The target is the aspartate dehydrogenase domain-containing protein from birds (Aves).

Target sequence: MAADEGTPQCRRVGILGYGRLGRFLAAQLLSRGPPLGVTLAFVWARSGGRLEGIPPELRLRDLRGLQHTGVDLVVEVAHPCVAQQHGEDILQHADFMLGSPTALADPETEQRLRGAALRGGHTLYVPRGALWGCEDIRRMDDDGTLAALKVTMTKAPQSFRLQGWLRERLEAALTSGGRAVLYEGPLRPLCPMAPHNVNAMAAAAVAAPGLGFDGVQACLVADPDVPDCHVVEVELRGVGDDGRCVRVTSRRSNPAPHGAVTGDATRGAFWSCLLACRGHGGCVQLC

Starting minibinder: MSEELREAFAFLRRLVGEEEADAFIRRMETSPNPFDYSAEERRLYRALWRRVREERLARWRDLR

The two are predicted to dock like this:
Amino acid sequence: MAADEGTPQCRRVGILGYGRLGRFLAAQLLSRGPPLGVTLAFVWARSGGRLEGIPPELRLRDLRGLQHTGVDLVVEVAHPCVAQQHGEDILQHADFMLGSPTALADPETEQRLRGAALRGGHTLYVPRGALWGCEDIRRMDDDGTLAALKVTMTKAPQSFRLQGWLRERLEAALTSGGRAVLYEGPLRPLCPMAPHNVNAMAAAAVAAPGLGFDGVQACLVADPDVPDCHVVEVELRGVGDDGRCVRVTSRRSNPAPHGAVTGDATRGAFWSCLLACRGHGGCVQLC
Amino acid sequence: MSEELREAFAFLRRLVGEEEADAFIRRMETSPNPFDYSAEERRLYRALWRRVREERLARWRDLR
């Protein structure tokens, strides 16, 4: 047998989810991945669908078999429940990019995944998404100088996919036709009601673990006057004397198609994040 | 509510007394925007989250 030491070390990537984003990432891995040092190891979907366009040998039907695929990085682009059900096992065997970071709003899930990353020597990667300033937020939290953080997300009503009583608030806002504050308060209770709409807020909680999902304040706004963009506003305050503390505000307007939960730039951003998922271990990282 | 936050509330009650701490906790629940807090309220808010941070980091260091 030839020694494997001369074989290039491409990172093998598994994709969880085969919707619009999963299809895109899998196609990129198959076509443009190898020159960049990444290859597709498998695709898995909760529904067990046909996985059209995926070579049959790369279709993983039972996620319990992931350890036999040689996977180095698993990318989740499906739903927060996938991380709840499978994330611990994934992190025992591979790095894990969590495209649905609202899964971490469950304290038990966050603790399990952080523990699994540590024990396995693998990294839980969380995309920063539309969050501007995440590096500075992380550094202030690391230094113990971050005192308060609020993230406001404003979208057209049609861009929300909400559950629970928040769905009823959205329906009332659609009927009245004006701007409405759907939620204002700590991030943690919001995440189950808006599992796909508040990923930038979840990224903020990951960037600032001292505040976390309990301490990051969230505001969710439906505004029919912003039909072609998603707006993310960040406000933070550092520790210090009254009137002599760091204050930062940012406002980022992101183009998005009518009714889109995510913008078109999201696919390219996830590809870039996937390519950046290397060189760490035993930790949680923003990418 | 996380265990760290519950323990931090208990800490706050020991720090400033139950009456003042519980009034502030109600303030957070009914008006959750910390950017509207007074200087005294910001002092309590900072003490609370410093304690939560300490508790959370300690717990995470103990994970295997």
């Amino acid at each position: 047998m030839a020694a494997d030491e001369g074989t290039p070390q491409c990172r093998r990537v598994g994709i969880l989810g085969y919707g619009r984003l999963g299809r895109f990432l899998a196609a990129q891995l198959l076509s443009r991945g190898p020159p960049l040092g990444v290859t597709l190891a498998f695709v898995w979907a909760r529904s067990g669908g046909r996985l059209e366009g995926i070579p049959p040998e790369l279709r993983l039907r039972d996620l319990r078999g992931l350890q036999h695929t040689g996977v180095d990085l698993v990318v989740e682009v499906a739903h927060p429940c996938v991380a709840q059900q499978h994330g611990e096992d994934i992190l025992q065997h591979a790095d894990f990019m969590l495209g649905s970071p609202t899964a971490l709003a469950d304290p038990e899930t966050e603790q399990r995944l952080r523990g699994a990353a540590l024990r396995g020597g693998h990294t839980l990667y969380v995309p920063r998404g539309a969050l501007w300033g995440c590096e500075d937020i992380r550094r202030m939290d690391d230094d113990g100088t971050l005192a308060a953080l609020k993230v406001t997300m404003t979208k057209a009503p049609q861009s929300f996919r909400l559950q629970g009583w928040l769905r009823e608030r959205l329906e009332a806002a659609l009927t009245s036709g004006g701007r409405a504050v759907l939620y204002e308060g700590p991030l943690r209770p919001l995440c189950p009601m808006a599992p796909h709409n508040v990923n930038a807020m979840a990224a903020a909680a990951v960037a600032a673990p001292g505040l976390g999902f309990d301490g990051v304040q969230a505001c969710l706004v439906a505004d029919p006057d912003v039909p072609d963009c998603h707006v993310v506003e960040v406000e933070l305050r550092g520790v210090g004397d009254d009137g002599r503390c760091v204050r930062v505000t940012s406002r980022r307007s992101n183009p998005a198609p009518h009714g889109a939960v995510t913008g078109d730039a999201t696919r390219g951003a996830f590809w870039s994040c996937l390519l950046a998922c290397r060189g760490h271990g035993g930790c949680v990282q923003l990418c | 509510m996380s265990e760290e936050l519950r323990e931090a509330f208990a800490f706050l009650r020991r720090l400033v007394g139950e009456e003042e701490a519980d009034a502030f906790i109600r303030r957070m629940e009914t008006s959750p925007n910390p950017f509207d807090y007074s200087a005294e309220e910001r002092r309590l808010y900072r003490a609370l989250w410093r304690r939560v941070r300490e508790e959370r980091l300690a717990r995470w260091r103990d994970l295997r």

All structures and outcomes here are model predictions, untested by experiment.

## Candidate 1

Problem: Is the Trp49Asp variant expected to bind worse than the reference (the best design so far, initially the starting binder)?

Solution: Yes, far worse. Trp49, in the binder's third helix, lies against target Leu211, Asp214 and Gly215. With aspartate, no reliable bound arrangement emerges, probably because a broad nonpolar ring gives way to a negative charge near Asp214. Trp49 stays.

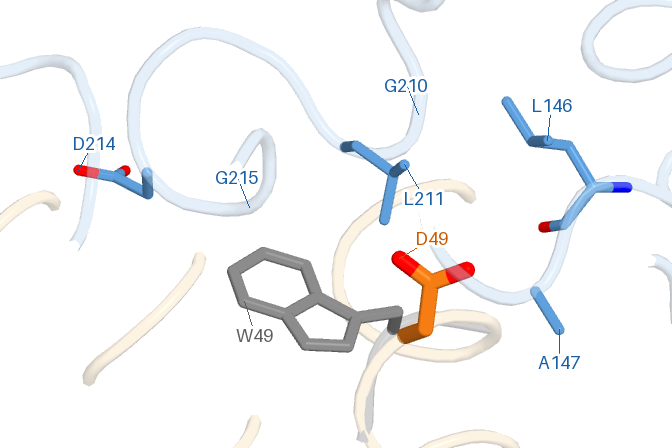
Trp49Asp laid onto the earlier pose near Leu211, Asp214 and Gly215, with the old side chain gray, the new orange and target residues blue. Each close-up shows one of several predicted models, with close polar atoms joined by dashes; the text follows the consensus of the predictions, so the two can differ.

## Candidate 2

Problem: What does Arg42Leu do to the predicted strength of the complex?

Solution: It strengthens it. Arg42, also in helix 3, sits beside the like-charged target Arg237. Leucine keeps that contact and adds Ala147 and Val239, plausibly trading repulsion for nonpolar packing. Binder Tyr37 also gains a backbone hydrogen bond to Arg237, while Ser2 and Leu5 lose target Asp214. This becomes the reference.

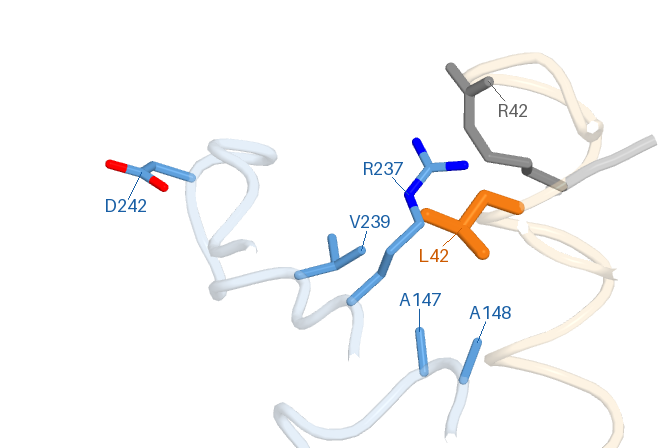
Arg42Leu with target Ala147, Arg237 and Val239.

## Candidate 3

Problem: If Phe35His went into the binder, would the modelled complex be more or less stable?

Solution: Less stable. The binder's loop residue Phe35 spreads across target Ala148, Leu149, Lys150, Glu235, Leu236 and Arg237. Histidine retains packing only with Lys150 and Glu235, although its backbone bonds to Arg237. The smaller, more polar ring seems to cover these strands less well. Phe35 stays.

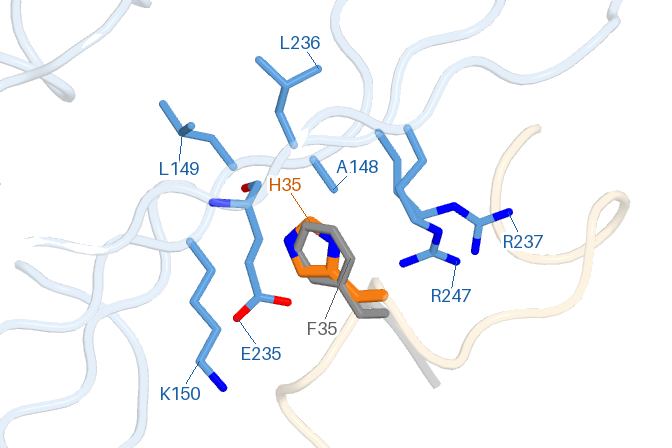
Phe35His with target Ala148, Lys150, Glu235 and Arg237.

## Candidate 4

Problem: State how Ser2Trp and Tyr45His together alter the predicted interaction with the target.

Solution: They leave it essentially unaltered. Near the binder's N-terminus, Ser2 only grazes target Asp214, and tryptophan finds no lasting partner. In helix 3, Tyr45 rests on target Ala147 and Ala148, whereas histidine hydrogen-bonds to the Ala147 backbone. Gains and losses may cancel. Neither replacement is kept.

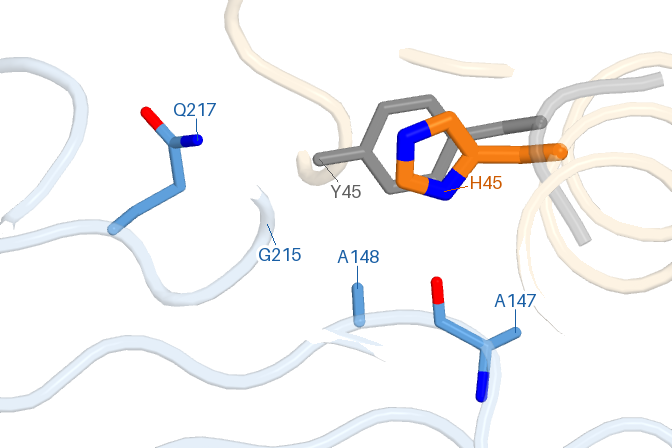
Tyr45His with target Ala147 and Ala148.

## Candidate 5

Problem: Does Arg46Tyr reduce the binder's predicted hold on the target?

Solution: Yes, the hold is reduced. Both side chains reach from helix 3 to target Ala147 and Val239, but only arginine hydrogen-bonds to the Gly144 backbone. Binder Leu42 also loses Ala147 and Val239, and Tyr37 its bond to Arg237, suggesting that the rigid ring unsettles its neighbors. Arg46 stays.

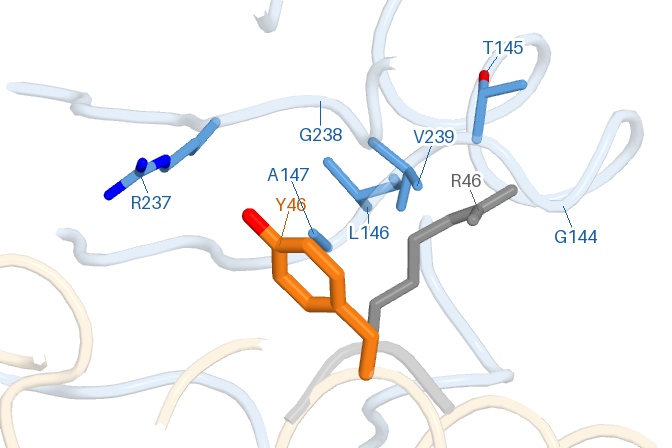
Arg46Tyr with target Gly144, Ala147 and Val239.

## Candidate 6

Problem: Is the Pro34Gly variant predicted to bind the target worse?

Solution: Yes, much worse. The binder's Pro34 sits against target Ala148 and Gln217. Glycine loses that packing, making a backbone hydrogen bond to Arg237 instead. It probably also loosens the loop that presents Phe35. Pro34 stays.

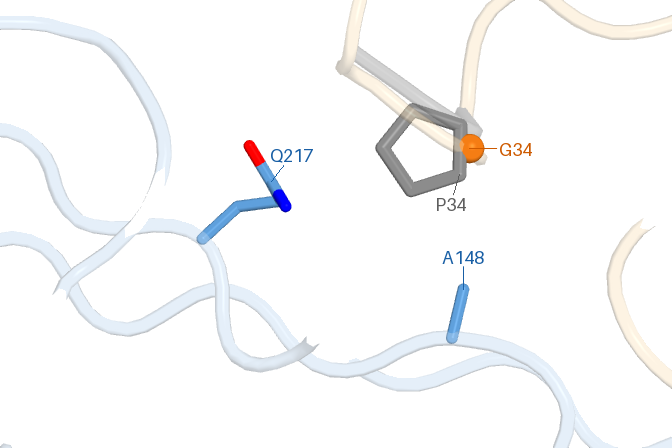
Pro34Gly with target Ala148 and Gln217.

## Candidate 7

Problem: What do Phe35Tyr and Leu42Ile do to the computed strength of the complex?

Solution: They weaken it greatly. Isoleucine meets the same target residues as leucine. Tyrosine, however, leaves target Ala148, Leu149 and Lys150 and reaches Arg247, with backbone bonds to Arg237 and Arg247. Its hydroxyl may displace the ring, but the pair's effects cannot be separated. Both are discarded.

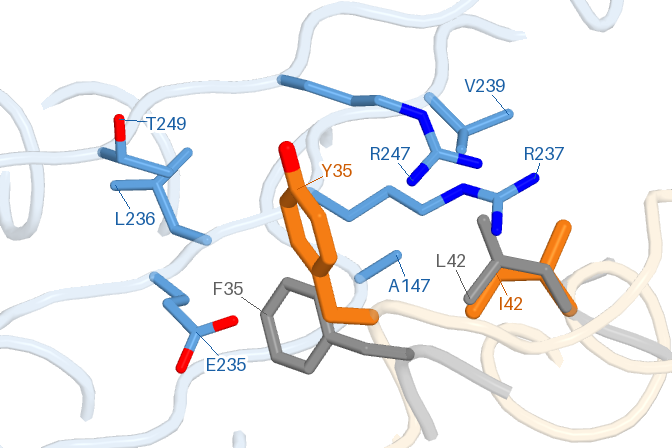
Phe35Tyr and Leu42Ile with target Ala147, Glu235, Arg237, Val239 and Arg247.

## Candidate 8

Problem: If Leu42Asp and Leu63Ser went into the binder, would the predicted complex be more or less stable?

Solution: Far less stable, with no dependable placement of the binder. In the reference, Leu42 covers target Ala147, Arg237 and Val239, while Leu63, in the binder's tail, touches Gln111, Arg114 and Gly115. Both replacements remove nonpolar surface, so either could be responsible. Neither is kept.

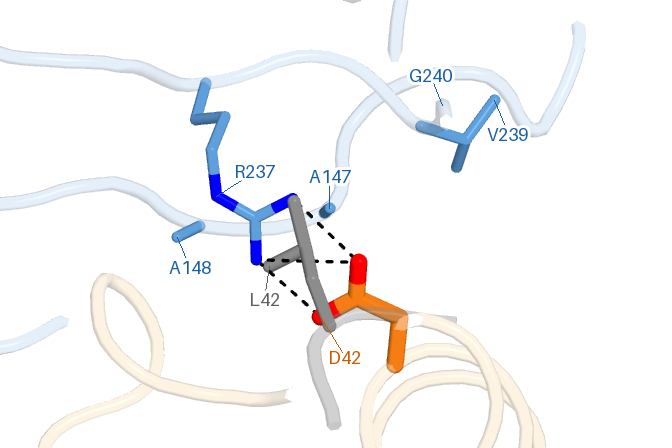
Leu42Asp with target Ala147, Arg237 and Val239.

## Candidate 9

Problem: State how Arg53Asn alters the modelled interaction between binder and target.

Solution: The interaction is enhanced. Arg53, in helix 3, forms salt bridges with target Asp141 and Asp142. Asparagine instead hydrogen-bonds to the backbone of Pro209, Gly210 and Leu211, a loop its short amide appears to suit. The binder shifts, bringing its Tyr45 to target Leu211 and Gly215 and its Arg43 to Val239, though some other contacts lapse. This becomes the reference.

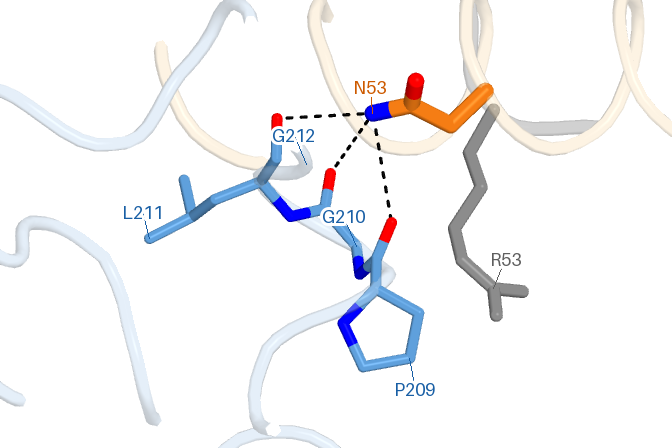
Arg53Asn with target Pro209, Gly210 and Leu211, the old binder laid onto the new pose.

## Candidate 10

Problem: Do Leu57Ala and Trp60Ala reduce the binder's expected hold on the target?

Solution: No, the hold becomes firmer. Late in helix 3, Leu57 contacts target Arg114, and Trp60 both touches and hydrogen-bonds to Gln111. Ala57 has no persistent partner, and Ala60 merely touches Gln111. These contacts do not explain the gain, and neither replacement can be credited alone. Both enter the reference.

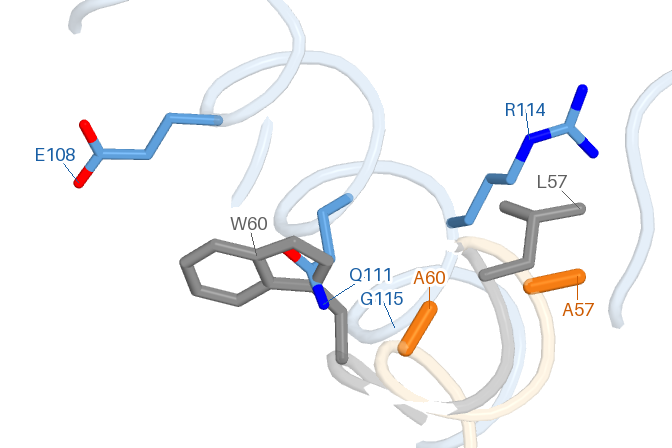
Leu57Ala and Trp60Ala with target Gln111 and Arg114.

## Candidate 11

Problem: Is the Leu42Gln variant expected to bind the target worse?

Solution: Yes, worse. Glutamine keeps target Ala147 and hydrogen-bonds to the Gly240 backbone, but gives up leucine's packing against Arg237 and Val239. A polar bond apparently cannot make up for that nonpolar fit. Leu42 stays.

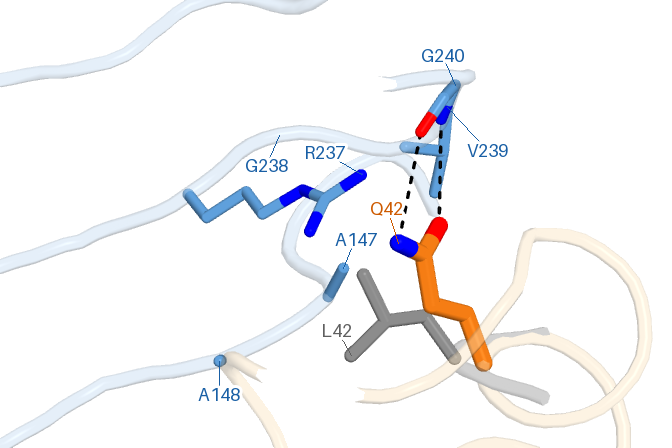
Leu42Gln with target Ala147, Arg237, Val239 and Gly240.

## Candidate 12

Problem: What do Leu42Trp and Arg56Glu do to the predicted strength of the complex?

Solution: They weaken it sharply. Tryptophan keeps leucine's partners and adds target Cys245. In helix 3, Arg56 forms a salt bridge with target Asp214, despite lying near Arg188; glutamate only brushes Gln111. The lost bridge is a plausible cause, though tryptophan's bulk may contribute. Both are discarded.

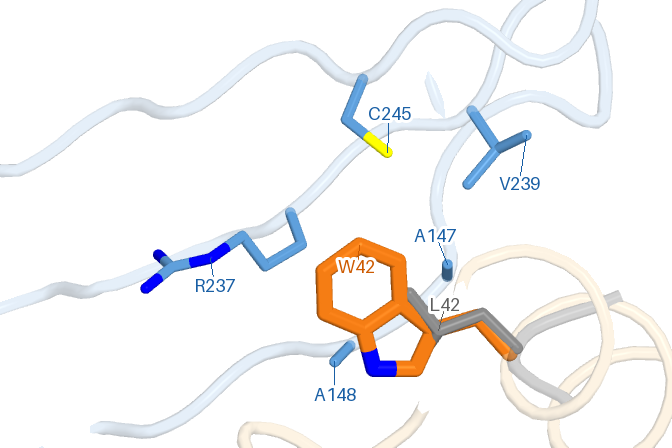
Leu42Trp with target Ala147, Arg237, Val239 and Cys245.

## Candidate 13

Problem: If Pro34Tyr and Ala39Tyr went into the binder, would the computed complex be more or less stable?

Solution: Much less stable. Tyr34 keeps target Gln217 but loses Ala148. At the start of helix 3, Ala39 skims target Val239, Gly243 and Cys245; tyrosine presses against them and bonds to the Gly240 and Gly243 backbones. Given Candidate 6, losing proline is a likely cause, though not an isolated one. Neither is kept.

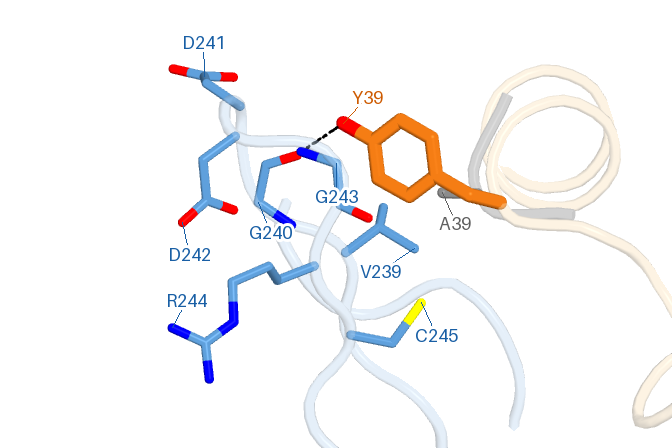
Ala39Tyr with target Val239, Gly240, Gly243 and Cys245.

## Candidate 14

Problem: State how Ala39Pro alters the predicted interaction with the target.

Solution: It leaves it about the same. Proline replaces alanine's glancing contacts with packing against target Cys245, and binder Arg50 gains a salt bridge with target Asp141. Proline is often tolerated at a helix's start, which may explain the lack of a penalty. The reference is unchanged.

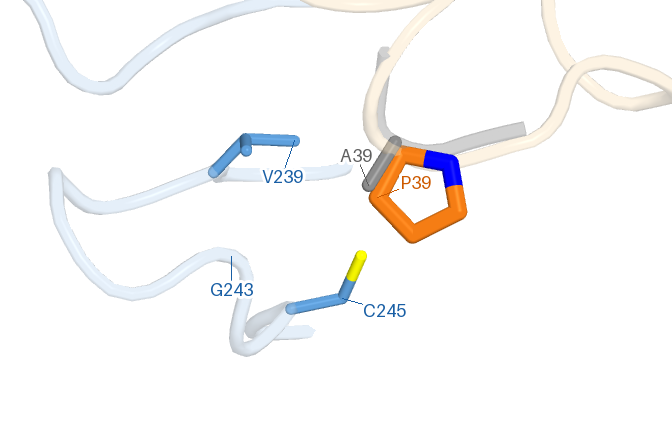
Ala39Pro with target Val239, Gly243 and Cys245.

## The resulting design

The best design is Candidate 10, which carries Arg42Leu, Arg53Asn, Leu57Ala and Trp60Ala. It is predicted to bind far better than the starting binder, with a confidently modelled interface.

Final sequence: MSEELREAFAFLRRLVGEEEADAFIRRMETSPNPFDYSAEELRLYRALWRRVNEERAARARDLR

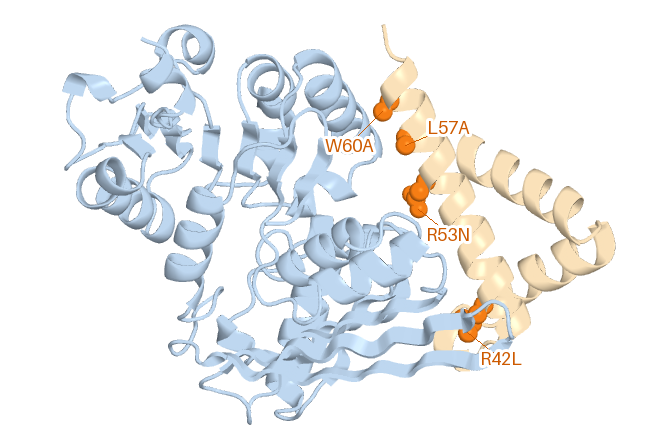
The final complex, with the target pale blue, the binder pale orange and side chains that differ from the start as orange spheres.

## What this target wants

Against the target's strands, the predictions favor a rigid Pro34 beside Ala148 and Gln217, and a nonpolar Phe35 ring reaching from Ala148 to Arg237. They favor leucine at binder position 42, over Ala147, Arg237 and Val239, with a long, flexible Arg46 nearby.

Along the target loop from Pro209 to Gly215, they favor the broad Trp49 ring, a short Asn53 amide that bonds to the backbone, and probably a positive Arg56 opposite Asp214. Alanines at 57 and 60 are favored as a pair, while positions 2, 39 and 45 tolerate some change.

The predictions argue against glycine at 34, histidine at 35, arginine or glutamine at 42, tyrosine at 46 and aspartate at 49. They also caution that an added hydrogen bond often fails to repay lost nonpolar packing on these strands.